A tyrosine on one of the target's helices marks this binding site, alongside a stretch rich in lysine and arginine and an exposed phenylalanine. The target is an OmpR/PhoB-type domain-containing protein from Poseidonibacter, possibly a single domain of it, and the binder is a helical miniprotein of 90 residues.

Target sequence: MLTIQLKLSEQIEDKFTSKLKKEDLTDSEYISRLIENDLDSRIDLGEGFYYNKYLDRLYNQENKVIVLTKIEREIVITLIEYRGELVPVDIITKRSWKKDDVSIYTFRNLIKKIRDKTYFKLIKSRSNLGYSINFEPNEKGLNQVKLK

Starting binder: SEEEEDAGLSLEEQIEKLIRKLKRLKADMPNFKEYIKEFKEKVKNAKSDEDKEWYQNSLDNYQSDKKNMIKEFFRTRRRLKRKRAELAAQ

Here is the predicted structure of the unmutated complex.
């Protein structure tokens, strides 16, 4: 059993109490549900970076939101959805721009920008085959918790 | 394909599309020249064989892209010249 003490502002505490009453939940039940949803929503991306599937947001190792343009985000989400596979560029661009005639050069510029905003090894490229998320989940997940 | 899309366009629309393509290629070229310079340094200074392979793969892609951009630029410029001549003959 885990025991947690929270210090909330008076305003937030009032909203929290009201929410518990509306949903007929104990504080423990509500907090446990939030923690489980947050942990189940996370897709580890290595180096302390992660994607929150329900919030649709990418975070760095300091739990800060990484600001991506709409297209940059669509590229990253496409690679995450296909994790474990190399994704051909035409599939990525079709899903991200919703059209077939996207310039490969525009795409490569955006990959560079994504890497600059995150980290270089987030996205693995293999000449003439495509791109993938560089993801090694089981050992890195356990080590990330302890090594960070 | 690019040719299939052009079949449904007027000659003026085809010319505008070619002009936009040339502008995009010209705008992107300096970025790729910069990336090549950057990644040549990263390959040279790589601390491990794994890092070197990662940087080399990116460098190879940028070099291929630059070569193809130059080729595509001149091909597109030739097409534009032909389409303008075709329009003038109407």
């Amino acid at each position: 059993m885990l025991t947690i003490q929270l210090k909330l502002s008076e305003q937030i505490e009032d909203k929290f109490t009201s929410k518990l009453k509306k949903e007929d939940l104990t504080d423990s039940e509500y907090i446990s549900r939030l923690i489980e949803n947050d942990l189940d929503s996370r897709i580890d991306l290595g180096e302390g970076f992660y994607y929150n599937k329900y919030l649709d947001r990418l975070y760095n190792q300091e739990n800060k939101v990484i600001v991506l343009t709409k297209i940059e985000r669509e590229i990253v989400i496409t690679l995450i959805e296909y994790r474990g596979e190399l994704v051909p560029v035409d599939i990525i661009t079709k899903r991200s721009w919703k059209k077939d005639d996207v310039s490969i050069y525009t795409f490569r510029n955006l990959i560079k920008k994504i890497r600059d905003k995150t980290y270089f090894k987030l996205i693995k490229s293999r000449s003439n085959l495509g791109y993938s998320i560089n993801f090694e989940p089981n050992e890195k997940g356990l080590n990330q918790v302890k090594l960070k | 394909s690019e040719e299939e899309e052009d079949a449904g366009l007027s000659l003026e629309e085809q010319i505008e599309k070619l002009i936009r393509k040339l502008k995009r290629l010209k705008a992107d070229m300096p970025n790729f020249k910069e990336y090549i310079k950057e990644f040549k340094e990263k390959v040279k200074n790589a601390k491990s064989d794994e890092d070197k392979e990662w940087y080399q793969n990116s460098l190879d892609n940028y070099q291929s892209d630059k070569k193809n951009m130059i080729k595509e630029f001149f091909r597109t410029r030739r097409r534009l010249k032909r389409k303008r001549a075709e329009l003038a003959a109407q």

All structures and outcomes here are computed predictions, and none has been measured. Each round edits the parent, the best design so far, and is compared with it.

## Round 1: E72D

E72D gives a predicted gain and is carried forward. In the binder's third helix, Glu72 hydrogen-bonds to target Tyr105, and Asp72 does the same. The shorter side chain may hold the carboxylate in place with less flexibility to give up.

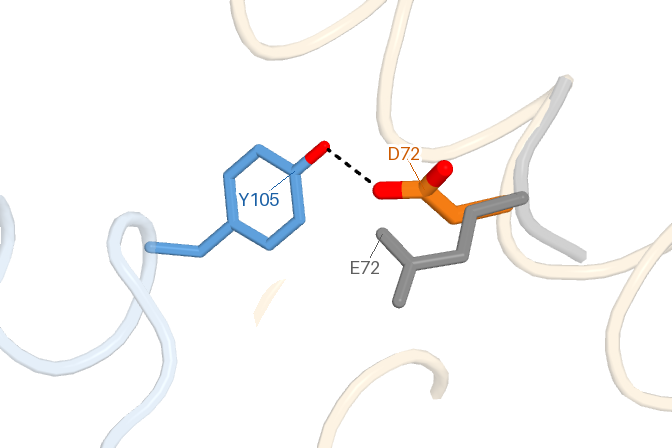
E72D beside target Tyr105, with the old side chain in gray, the new one in orange and target residues in blue. The close-ups each come from a single predicted structure, whose polar contacts are dashed; the description keeps to bonds found in a majority of the models.

## Round 2: K17R and K71P

Together, K17R and K71P bring a predicted gain, and both join the parent. In the second helix, Lys17 only grazes target Asp101, whereas Arg17 forms a salt bridge with it. Position 71 has no lasting target contact as either residue, though proline could reshape the third helix. Binder Asp72 now also rests against Tyr105, and binder Ser58 hydrogen-bonds to target Arg115. Neither edit can be credited alone.

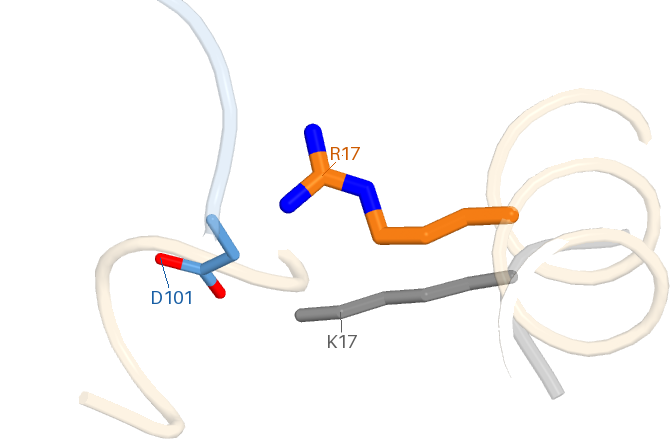
K17R with target Asp101.

## Round 3: Y62Q

Y62Q causes a large predicted loss. Binder Tyr62 merely brushes target Lys112, and Gln62 merely brushes Arg108. However, binder Phe32 loses contact with Arg108 and Phe39 with Lys112, suggesting that the ring at 62 supports its aromatic neighbours.

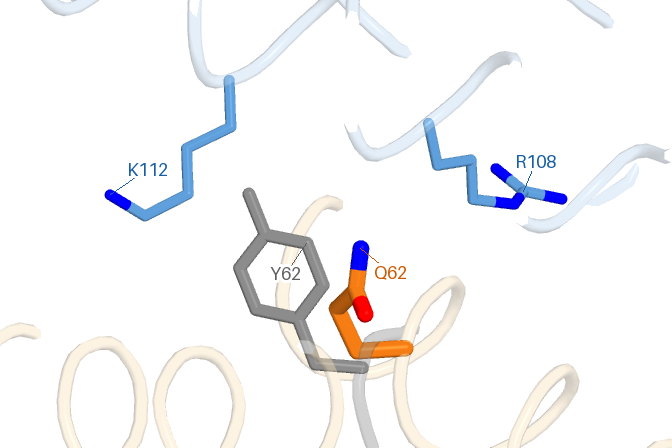
Y62Q with target Arg108 and Lys112.

## Round 4: R17K and S58A

R17K with S58A leaves the prediction essentially unchanged, and the parent stays. Lys17 touches target Asp101 without the salt bridge, while Ala58 trades serine's hydrogen bond to target Arg115 for contact with Phe120. Either those polar links matter little or the new packing offsets them.

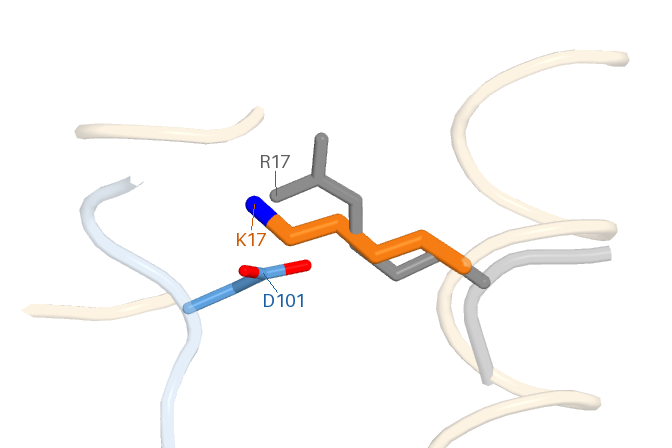
R17K with target Asp101.

## Round 5: D65Y

The result of D65Y is a large predicted loss. Asp65, in the binder's third helix, lies against target Tyr105 and forms a salt bridge with Arg108. With tyrosine there, the binder cannot be placed reliably. A bulky, neutral ring probably crowds a spot suited to a small acid.

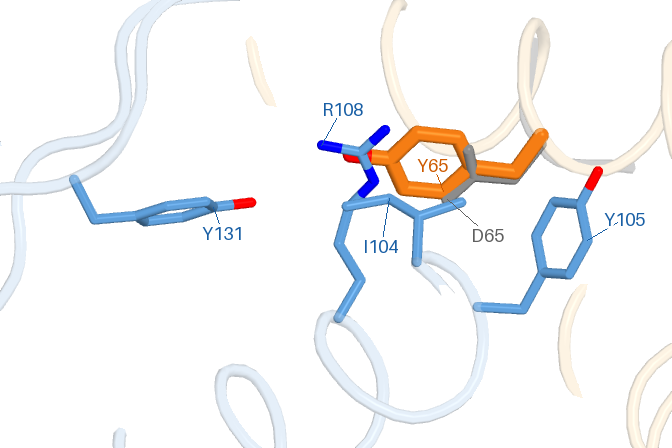
D65Y laid onto the parent's pose, with target Ile104, Tyr105, Arg108 and Tyr131.

## Round 6: E50R and D72E

Combining E50R and D72E produces a large predicted loss. Arg50 replaces a salt bridge to target Lys121 with likely repulsion, although it pairs with target Glu136. Glu72 loses its hold on Tyr105. Round 1 already favors aspartate at 72, so the charge reversal's share is unknown.

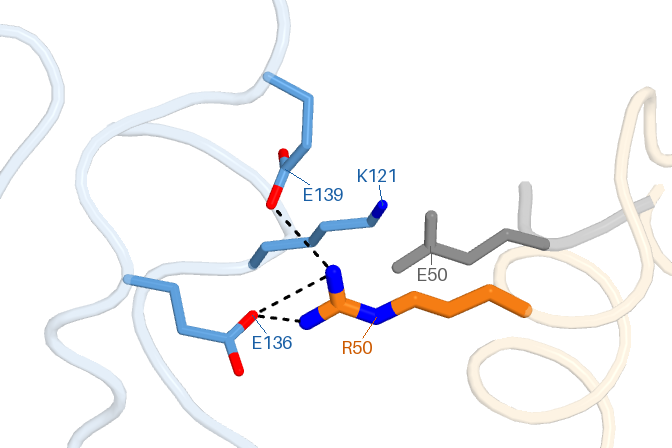
E50R with target Lys121, Glu136 and Glu139.

## Round 7: D28S and F39W

A large predicted loss follows D28S and F39W, both in the second helix. Asp28 hydrogen-bonds to target Thr106, while Ser28 bonds to Asn109 instead. Trp39 meets target Lys112 and Phe120 just as Phe39 does. The larger ring may fit poorly, but the contacts do not settle the cause.

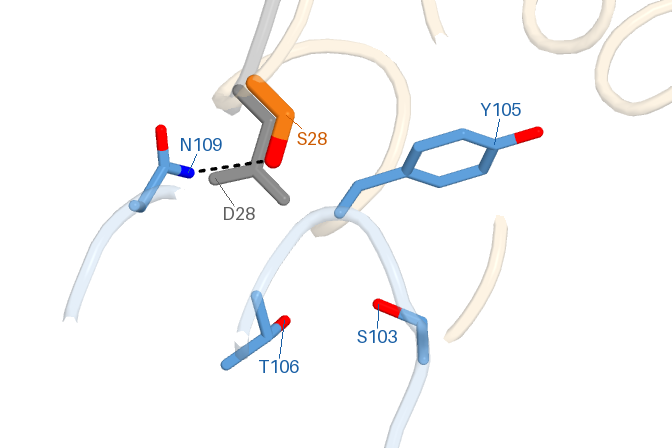
D28S with target Ser103, Tyr105, Thr106 and Asn109.

## Round 8: F32L and M69I

F32L and M69I make no appreciable predicted difference and are not kept. Phe32 lies against target Tyr105 and Arg108, whereas Leu32 only skims Tyr105. Ile69 retains methionine's contact with that tyrosine and adds a backbone hydrogen bond. The Phe32 ring thus appears dispensable, at least alongside Ile69.

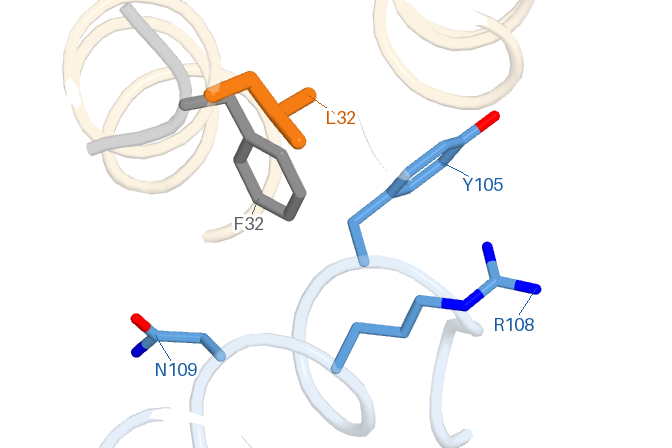
F32L with target Tyr105, Arg108 and Asn109.

## Round 9: F32L and D65Y

Pairing F32L with D65Y gives a large predicted loss. The parent's contacts from both positions to target Tyr105 and Arg108 give way to an uncertain binding pose. D65Y does this alone in round 5, and a smaller residue at 32 does not rescue it.

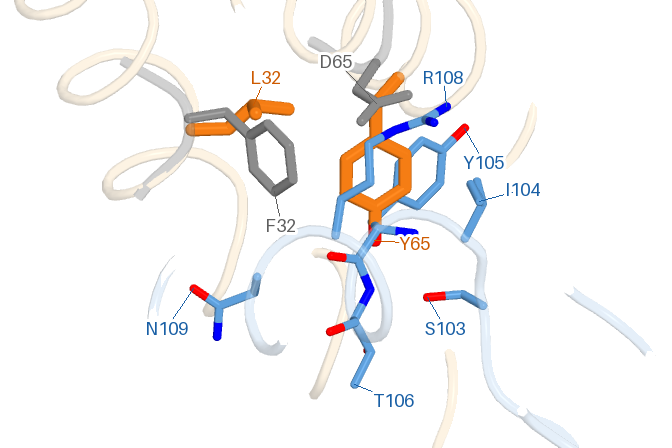
D65Y and F32L laid onto the parent's pose, with target Ser103, Ile104, Tyr105, Thr106, Arg108 and Asn109.

## Round 10: F39I

F39I leads to a predicted loss. Phe39 spans target Lys112 and Phe120, but Ile39 reaches only Phe120. Binder Glu38 also loses its salt bridge to Lys112, and binder Tyr35 lets go of target Asn109, which other residues take up. The flat ring probably helps position the lysine side chain.

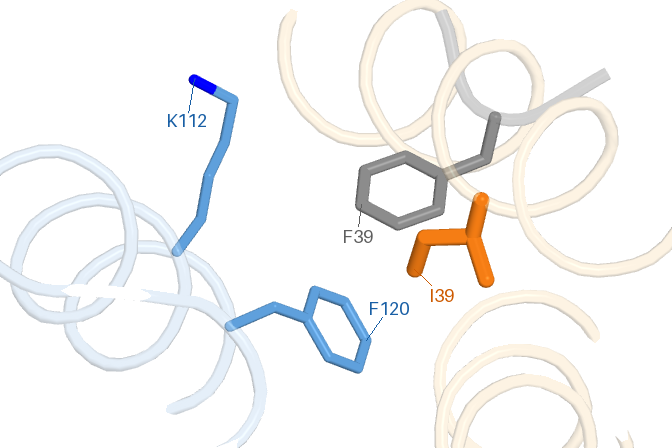
F39I with target Lys112 and Phe120.

## Round 11: M69L

With M69L comes a predicted loss. Like Met69, Leu69 sits against target Tyr105, and it adds the backbone hydrogen bond seen with isoleucine. These contacts do not explain the decline.

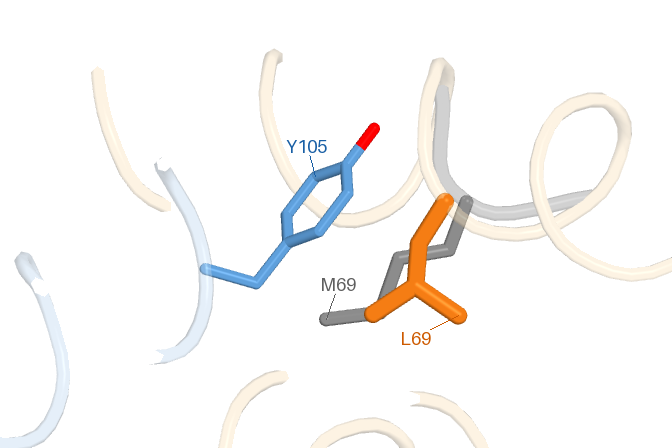
M69L with target Tyr105.

## Round 12: F32Y and E38Q

F32Y plus E38Q yields a predicted loss. Tyr32 stays against target Tyr105 and hydrogen-bonds to its backbone, but leaves Arg108. Gln38 exchanges the salt bridge to target Lys112 for a hydrogen bond. Losing that charge pair may outweigh relieving the repulsion from target Asp116, though the edits are not separated.

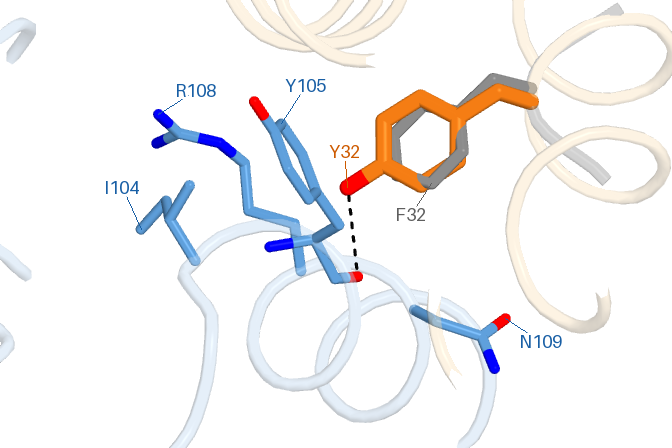
F32Y with target Ile104, Tyr105, Arg108 and Asn109.

## Round 13: F39Q

For F39Q the outcome is a predicted loss. Gln39 leaves target Lys112 and scarcely reaches Phe120, and binder Glu50 loses its salt bridge to target Lys121. As with isoleucine, the replacement seems unable to cover the surface that phenylalanine does.

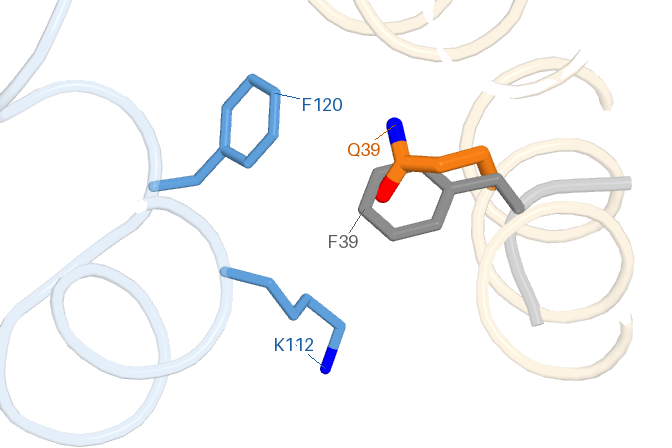
F39Q with target Lys112 and Phe120.

## Round 14: E38D

E38D results in a predicted loss. Glu38 forms a salt bridge with target Lys112, while Asp38 makes no persistent target contact. The charge is the same, so reach is the likely difference. The shortening that helps at 72 hurts here.

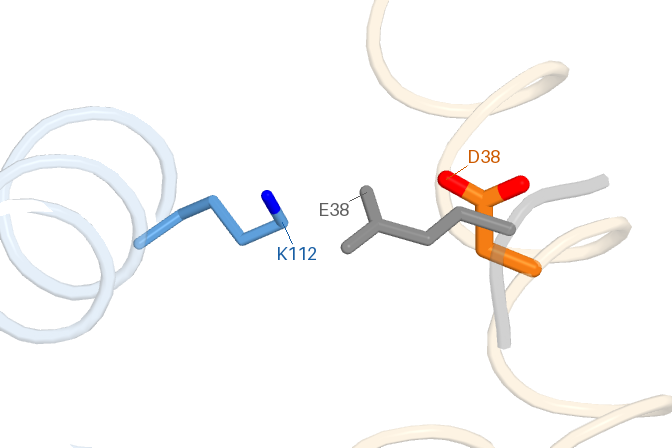
E38D with target Lys112.

## Round 15: Y35R and Y55L

Y35R and Y55L together incur a large predicted loss. Tyr35 hydrogen-bonds to target Asn109 and leans on Lys112. Arg35 drops that bond and brings a positive charge beside the lysine, while binder Phe39 loses its Lys112 contact. Leu55 still touches target Phe120, as Tyr55 does. Position 35 is the likelier cause, but is not tested alone.

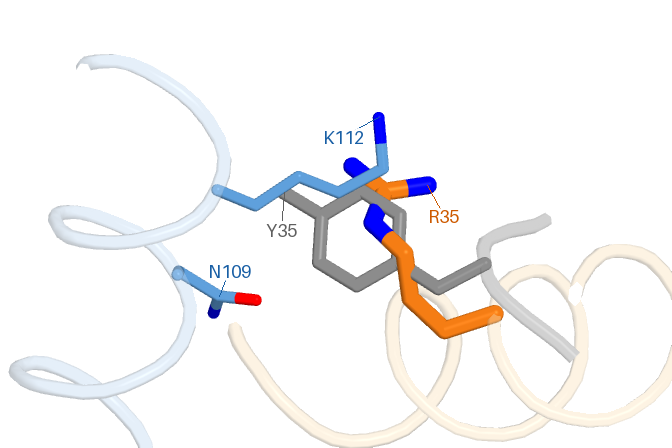
Y35R with target Asn109 and Lys112.

## Round 16: F32L and Y62F

F32L combined with Y62F shows a predicted loss. Leu32 holds neither of phenylalanine's contacts with target Tyr105 and Arg108, and Phe62, like Tyr62, only grazes the target. Binder Asp72 also stops resting against Tyr105. Since F32L is tolerated in round 8, the missing hydroxyl at 62 may matter, or Leu32 may need Ile69.

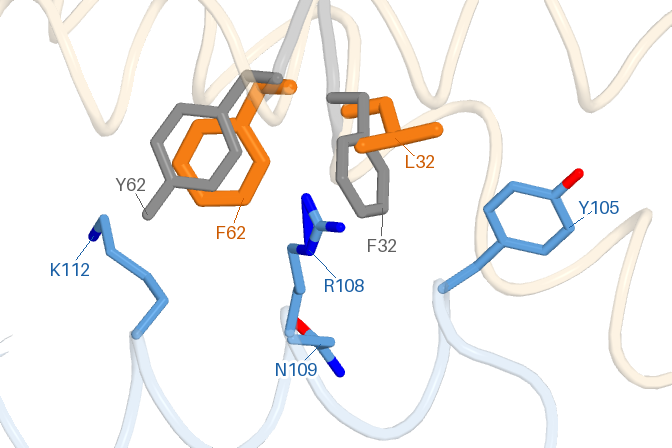
F32L and Y62F with target Tyr105, Arg108, Asn109 and Lys112.

## Round 17: R24D and N61M

R24D and N61M deliver a predicted gain, and both are carried forward. In the second helix, Arg24 lies against target Thr106, which Asp24 hardly reaches. In the third, Met61 keeps asparagine's contact with target Arg108 but gives up its hydrogen bond to Ser127. Methionine may better suit the arginine's hydrocarbon stem, and aspartate the site's positive charge, but the contacts show no clear cause.

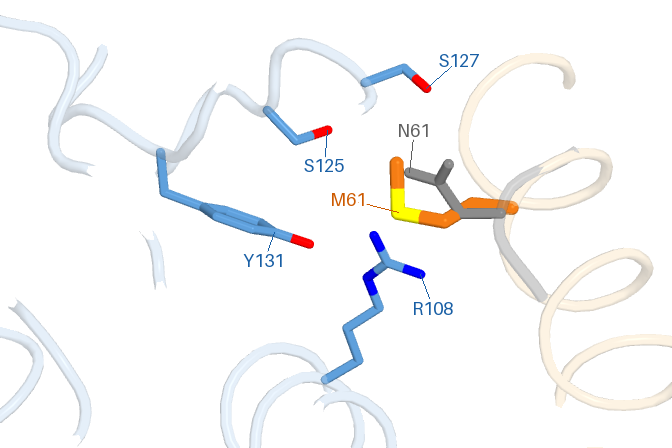
N61M with target Arg108, Ser125, Ser127 and Tyr131.

## Round 18: D28Q and E50D

The prediction holds about level with D28Q and E50D, so the parent is retained. Gln28 loses aspartate's hydrogen bonds to target Thr106, staying against Tyr105 and also touching Asn109. Binder Asp24 now bonds to target Ser103 and Thr106, perhaps compensating. Asp50 preserves glutamate's salt bridge to target Lys121.

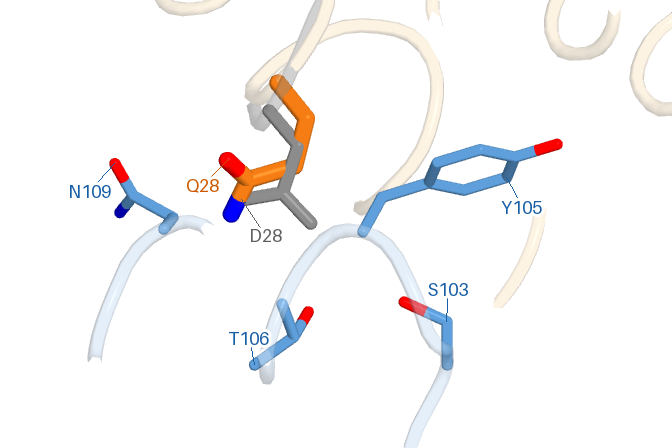
D28Q with target Ser103, Tyr105, Thr106 and Asn109.

## The final design

The best design comes from round 17 and carries K17R, R24D, N61M, K71P and E72D. It represents a large predicted gain over the start, and its interface is modelled with confidence.

Final binder: SEEEEDAGLSLEEQIERLIRKLKDLKADMPNFKEYIKEFKEKVKNAKSDEDKEWYQNSLDMYQSDKKNMIPDFFRTRRRLKRKRAELAAQ

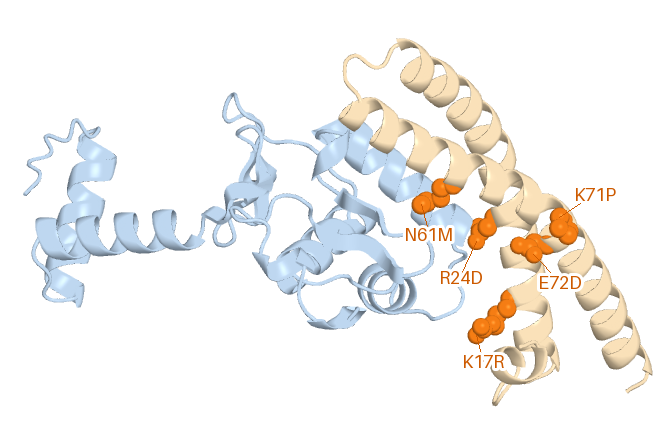
The final complex, with the target in pale blue, the binder in pale orange and side chains that differ from the start as orange spheres.

## What this target wants

Around target Tyr105, the predictions favor hydrophobic side chains at binder positions 25, 32 and 69, with a short acid at 72. They also favor aspartate at 65, paired with target Arg108, and the design with Met61 beside that arginine.

Across target Asn109, Lys112 and Phe120, the preferred binder residues are tyrosine at 35, phenylalanine at 39 and an acid of glutamate's length at 38. Tyrosine is also favored at 62, apparently as support. Binder Trp54 and Tyr55 cover Phe120, although neither is tested alone.

At the edges, the best design matches charges. Binder Arg17 and Arg20 meet target Asp101, and acids at 50 and 51 meet target Lys121, with either length apparently tolerated at 50.

The predictions disfavor a bulky ring at 65, glutamine at 62, isoleucine or glutamine at 39, aspartate at 38 and leucine at 69. Arginine facing the target's lysines from 35 or 50 and tryptophan at 39 also look risky, though that evidence comes only from paired edits.